# Side-chain swaps in a minibinder against an HNH endonuclease

The target is an HNH endonuclease from Lacticaseibacillus paracasei, or possibly one domain of it.

Target sequence: MKISDFVVGEIYKNSEIREAFKVSLMRGMARGKRTNSLVLVSKHVKASKANPYEDKWIGEKLHYTGEGQRGNQSLTSGQNRTLAESASNGVTLYLFEVLKQGEYSYRGLVSLDDPPYEMTEKDSDGNSRIVYKFPLTLIGGN

Starting minibinder: DEEAELDRLGREVIKITSPRERRRFKKLRGPEGERPVREFAERTGFDSEEEARAVLERAVELDQ

A model of the two together, with the target as the first chain:
């Protein structure tokens, strides 16, 4: 399974994405250093303790929630930094959406055309906290 | 190969979990392990609960 094999709108398994991007894909953002990629997973299931992220399509952009299950998120750590700097760091962003466990729909390449912004949302324990939202524009297929 | 991939995934589990959480993983055998394995599979997106269980068991082995 190669990155070039993915077709927008098709459904893939986690293992197929792991193989193609050379990532572990156990989190919502997975950095593939060998492929110079960042794999973004947006789960469109009901928010829960295990998935407290409220990603939303607003117009033509997916407002993607940064990583961090508890407490205030940061733009300067982890893959939030990689995503925040993606206009200048050369990393290619790939978006998958999950509508059902184990089924990853490929949405294609995305770009961060607008700066990220803060919002107040609940964390996995129900406490209010600062998250970052990343407005992602769909570019299209590979 | 399959064993090398399982080792790699098990090591990643260790990196993304706390010692407290990994102690919970030691109780994955038997009926009481079904819910924690299902919850882990949902959280991480593994292809099946069977795969998730195999990775968790490997992580416990590697952590010792």

All structures and binding effects described here are computed predictions, not laboratory measurements.

## 1. V13T

With V13T in helix 1, the variant is expected to bind about as well as the starting design. Binder Val13 rests against target Met26, whereas the similarly sized but more polar threonine only grazes it. Elsewhere, binder Glu12 gains a salt bridge to target Arg27 and binder Arg43 meets target Ala50, while binder Leu9 loses target Arg18. These shifts may cancel out, and the starting design remains the current lead.

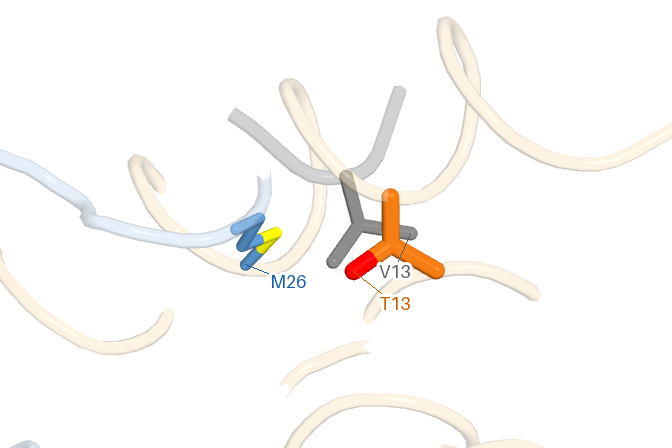
V13T beside target Met26, with the old side chain in gray, the new one in orange and the target in blue. The close-ups each come from a single predicted structure, whose polar contacts are dashed; a bond that most other predictions lack is treated as absent in the text.

## 2. R8L

R8L, also in helix 1, leaves predicted binding essentially unchanged. Binder Arg8 sits near target Arg18, another positive charge, and leucine removes that pairing without making a lasting contact of its own. Binder Leu9 and Glu12 pick up target Ser24 and Arg27, respectively. The repulsion probably costs little to begin with, and the swap is not kept.

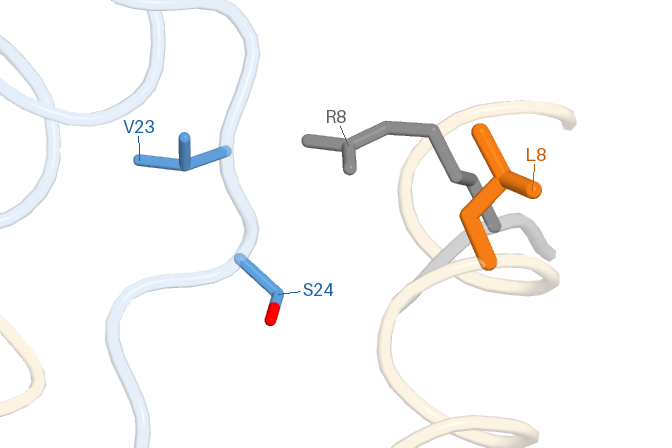
R8L with target Val23 and Ser24.

## 3. D47R

A much weaker binder is expected from D47R, in the loop between helices 3 and 4. Binder Asp47 nestles against target Lys13 and Ser15, hydrogen bonding to the backbone of target Asn14 and Ser15 and to the Ser15 side chain. Those residues begin a helix, where exposed backbone NH groups typically welcome a small carboxylate. Arginine is long, positive and a hydrogen bond donor, which may be why the variant cannot be placed reliably on the target.

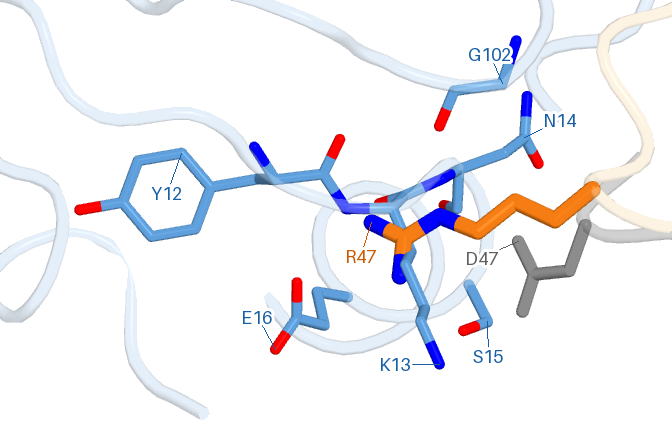
D47R laid onto the earlier design's pose, with target Lys13, Asn14, Ser15 and Glu16 among the residues drawn.

## 4. E51Y

The helix 4 swap E51Y is expected to give a far weaker binder. Binder Glu51 forms a salt bridge with target Arg18, and with tyrosine there the binding mode becomes uncertain. Either the missing charge or the bulky ring could be responsible, and this variant alone cannot separate them. Glu51 stays.

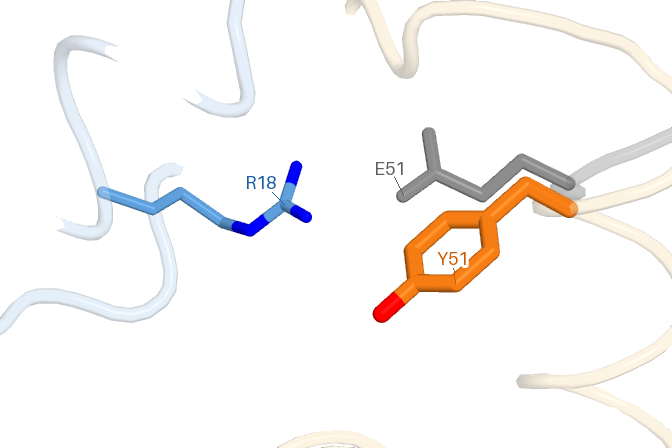
E51Y next to target Arg18.

## 5. P36F

P36F, in helix 3, is expected to make a stronger binder. Neither proline nor phenylalanine holds a steady contact with the target, so the contacts do not explain the gain. Proline restricts the backbone and lacks an amide hydrogen, so one possibility is that replacing it helps helix 3 present its interface residues. This variant becomes the current lead.

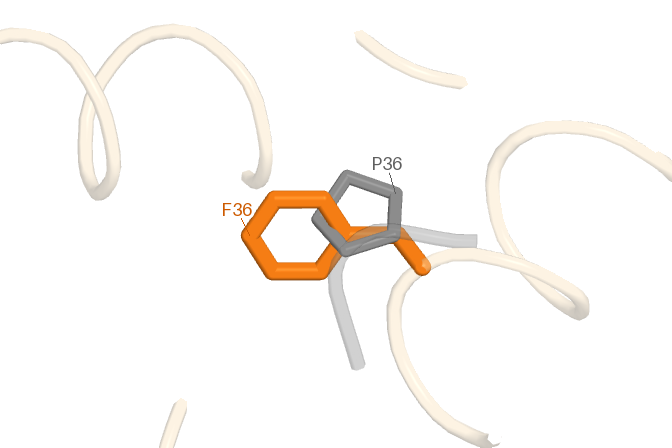
P36F on the binder, with no target residue close enough to be drawn.

## 6. A41V

Adding A41V, further along helix 3, yields what is expected to be a stronger binder than the current lead. Binder Ala41 only brushes target Gln101, but Val41 makes a backbone hydrogen bond to it, and binder Arg43 comes to rest against target Ala50. A valine side chain cannot hydrogen bond, so its bulk presumably nudges the main chain into a better position. The current lead now carries P36F/A41V.

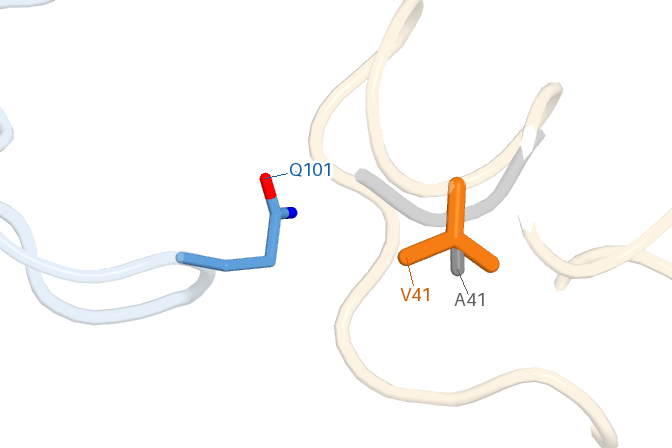
A41V alongside target Gln101.

## 7. T44S

The T44S variant, altered at the end of helix 3, is expected to be a much weaker binder. Binder Thr44 presses against target Met26, while serine only skims target Asn14, Leu25 and Met26. Target Arg18 also trades its contact with binder Leu9 for one with binder Phe46. Serine keeps the hydroxyl but lacks the methyl group, which suggests that this small piece of nonpolar packing matters a great deal.

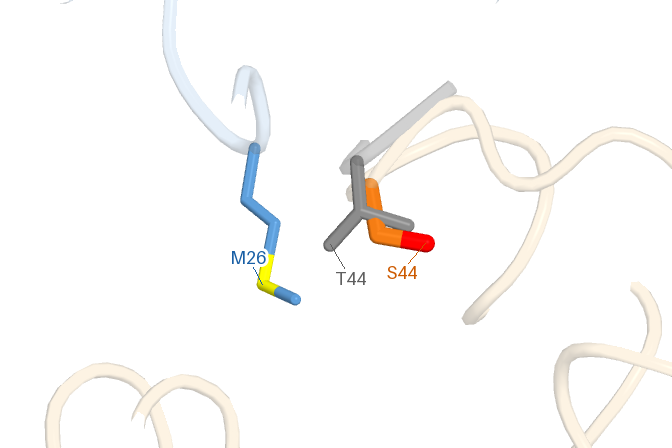
T44S with target Met26.

## 8. T44G

At the same position, T44G is expected to produce a far weaker binder than the current lead. Glycine has no side chain to offer target Met26. Binder Gly45 also loses its backbone hydrogen bond to target Asn14, and binder Arg43 leaves target Ala50. New contacts from binder Glu5, Arg8 and Val41 to target Arg18, Val23 and Gln101, respectively, evidently do not compensate. As with serine, lost packing is a likely cause, perhaps compounded by a looser helix end. Thr44 is retained.

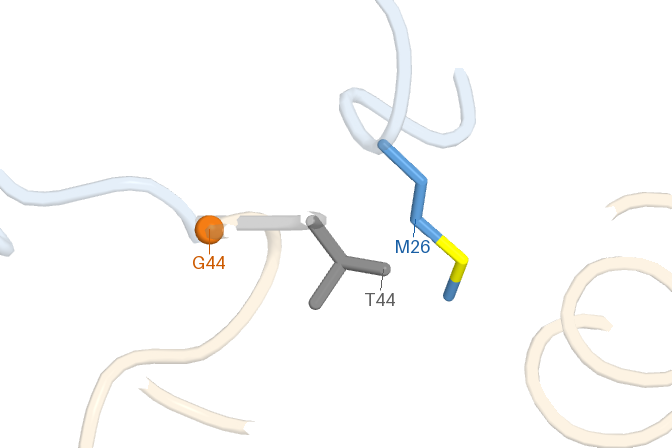
T44G near target Met26.

## 9. E51Q

E51Q in helix 4 is expected to be a much weaker binder. Glutamine has nearly the shape of glutamate but cannot form its salt bridge with target Arg18, and no dependable bound arrangement emerges. Together with the tyrosine result, this points to the negative charge as the important feature of binder Glu51. The swap is dropped.

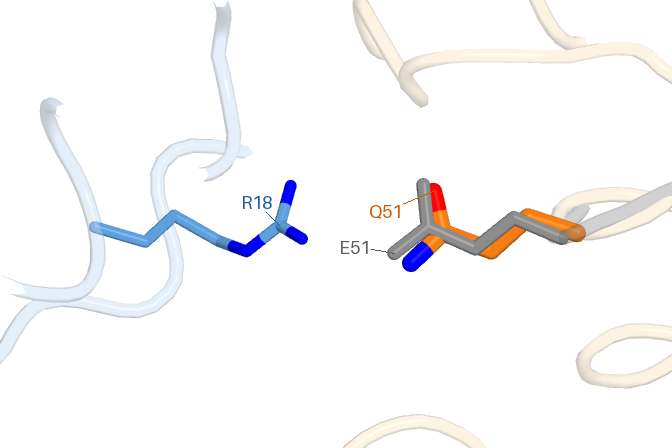
E51Q shown with target Arg18.

## 10. F46M

Neither a stronger nor a weaker binder is expected from F46M, in the loop after helix 3. Methionine lies against target Met26 just as binder Phe46 does, so an aromatic ring appears unnecessary if the side chain stays hydrophobic. Binder Glu5 gains a salt bridge to target Arg18 and binder Leu9 reaches target Ser24, with no clear net benefit. The current lead keeps Phe46.

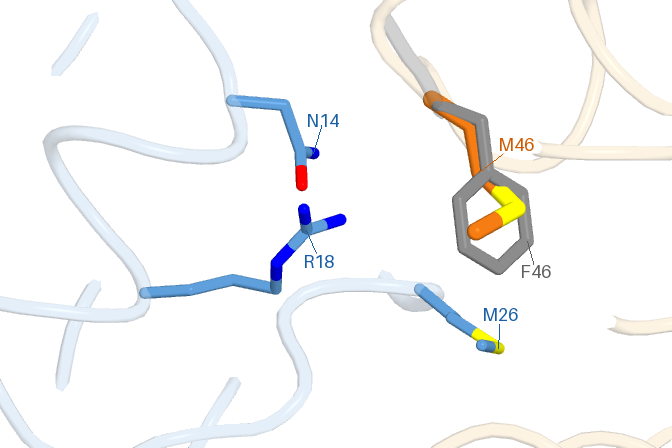
F46M among target Asn14, Arg18 and Met26.

## 11. E51T

With E51T, the design is expected to be a far weaker binder. Threonine is short and neutral, so it cannot replace the salt bridge from binder Glu51 to target Arg18, and the complex is no longer predicted with confidence. An aromatic, an amide and a small alcohol now give the same result, making their shared lack of charge the simplest explanation.

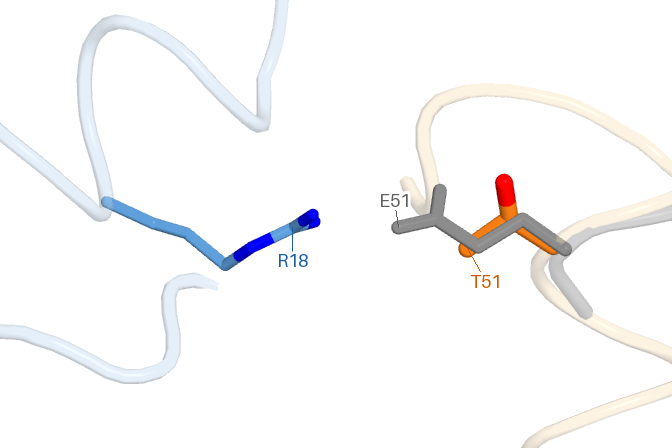
E51T laid onto the earlier design's pose, beside target Arg18.

## 12. K15R

K15R in helix 1 is expected to bind on a par with the current lead. Both lysine and arginine make only glancing contact with target Arg27. The swap preserves the charge at what looks like the rim of the interface, so it plausibly changes little that the target can sense. It is not carried forward.

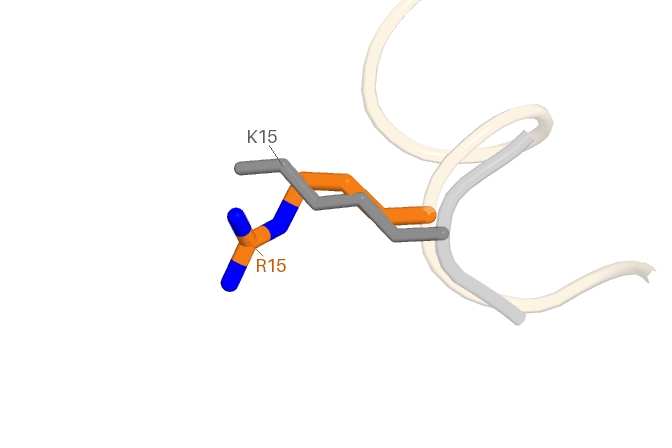
K15R on the binder, with no target residue near enough to appear.

## 13. R43E

Reversing a charge in helix 3 with R43E is expected to give a weaker binder. Glutamate keeps the contact that binder Arg43 has with target Ala50 and adds a backbone hydrogen bond to target Lys43, while binder Ile16 gains one to target Arg27. These contacts do not account for the decline, a reminder that added interactions need not mean better predicted binding. Arg43 stays.

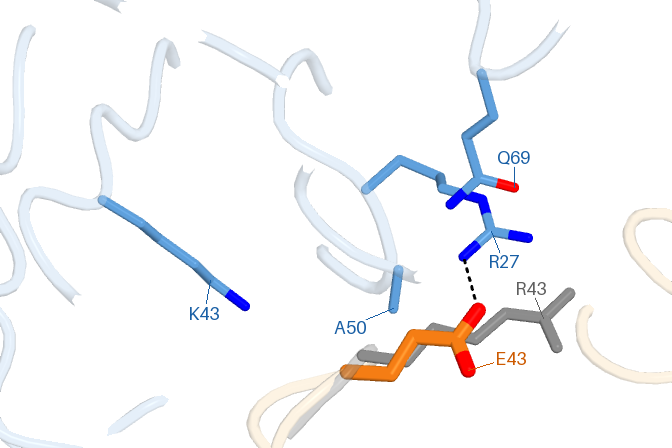
R43E with target Arg27, Lys43, Ala50 and Gln69.

## 14. D47E

The loop swap D47E is expected to make a much weaker binder. The charge is preserved, yet the variant has no well-defined position on the target. Glutamate is one methylene longer, which probably prevents it from reproducing the hydrogen bonds of binder Asp47 to target Asn14 and Ser15. Read alongside D47R, this suggests that the site needs the short reach of aspartate, and that negative charge alone is not enough.

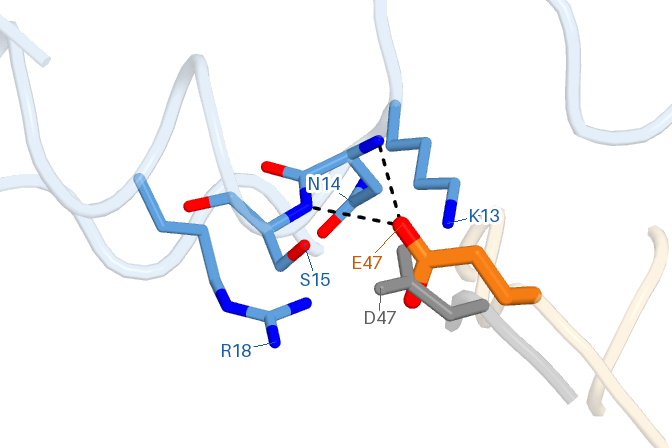
D47E near target Lys13, Asn14, Ser15 and Arg18.

## 15. F46K

A far weaker binder is expected when F46K is made in the same loop. Binder Phe46 covers target Met26, and with lysine no convincing complex is predicted. Since methionine is tolerated here, the likely problem is a positive charge placed on a nonpolar patch, close to target Arg18. The current lead is unchanged.

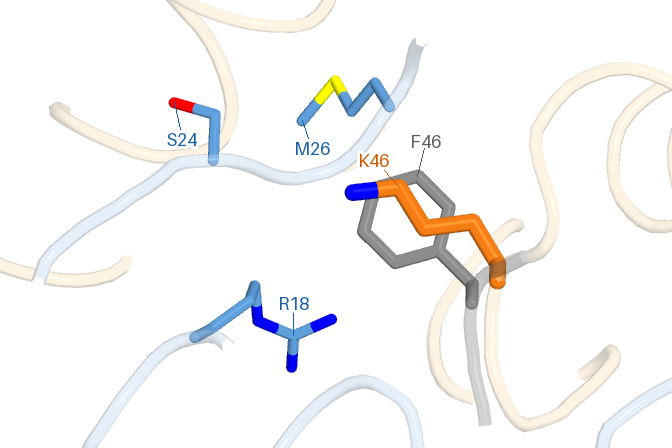
F46K laid onto the earlier design's pose, with target Arg18, Ser24 and Met26.

## 16. L9K

In helix 1, L9K is expected to result in a much weaker binder. Binder Leu9 leans on both target Arg18 and Met26, whereas the lysine variant cannot be positioned with any certainty. Lysine probably makes a poorer partner for the methionine while repelling the arginine, much as it may at binder position 46. Leu9 is kept.

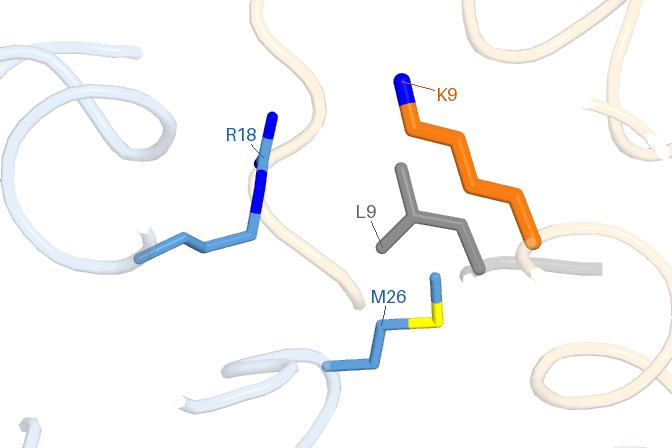
L9K with target Arg18 and Met26.

## 17. F46L

The loop variant F46L is expected to be a stronger binder. Leucine maintains phenylalanine's contact with target Met26, and binder Gly45 gains a backbone hydrogen bond to target Tyr104. Target Arg18 acquires a salt bridge from binder Glu5 and is no longer close to binder Arg8. That salt bridge also appears with F46M and T44G, so it is unlikely to explain the gain alone. A compact, branched hydrophobe may let the loop settle better than phenylalanine or methionine does, without lysine's charge. The swap joins the current lead.

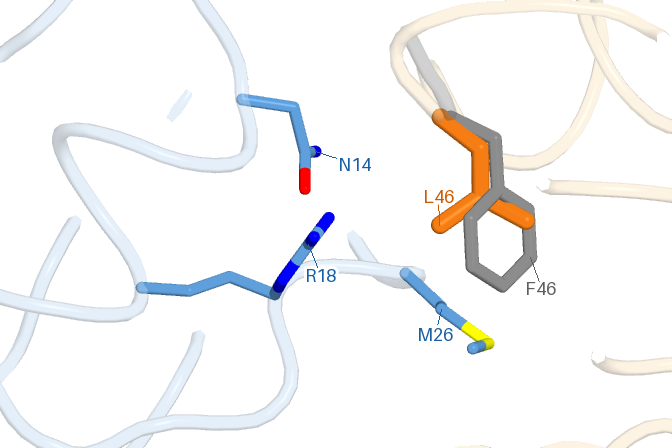
F46L beside target Asn14, Arg18 and Met26.

## The resulting design and what the target wants

The best design overall is P36F/A41V/F46L, which is expected to be a much stronger binder than the starting minibinder.

Final sequence: DEEAELDRLGREVIKITSPRERRRFKKLRGPEGERFVREFVERTGLDSEEEARAVLERAVELDQ

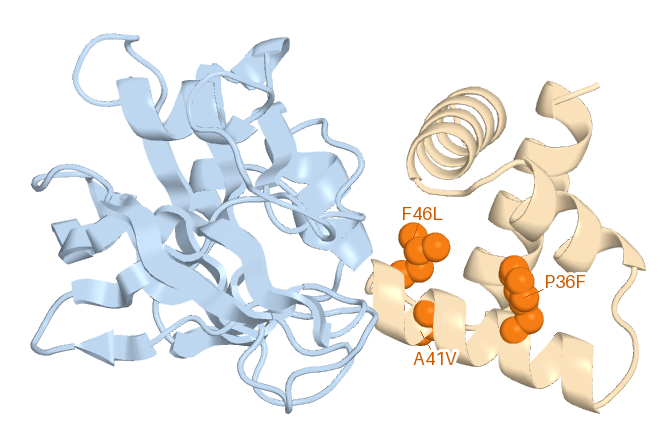
The whole final complex, with the target in pale blue, the binder in pale orange and the P36F/A41V/F46L side chains as orange spheres.

The predictions favor a largely nonpolar cradle around target Met26, formed by binder Leu9, Val13, Ile16, Thr44 and Leu46. Binder Glu12 also lines it and pairs with target Arg27. Leucine is the best of the residues tried at position 46, and position 44 appears to need threonine's methyl group, while position 13 tolerates threonine.

Beside that cradle, the predictions favor aspartate at binder position 47, to hydrogen bond with target Asn14 and Ser15, and glutamate at position 51, to pair with target Arg18, which binder Glu5 also engages. Backbone hydrogen bonds from binder Val41, Glu42, Arg43 and Gly45 reach target Gln101, Lys43, Asn14 and Tyr104. Valine at binder position 41 and phenylalanine at 36 are both preferred, possibly because they help position this stretch.

The changes predicted to cost most on the binder are lysine at position 9 or 46, a smaller residue at 44, a longer one at 47 and a neutral one at 51. Glutamate at 43 carries a lesser penalty, and the swaps tried at 8 and 15 make little difference.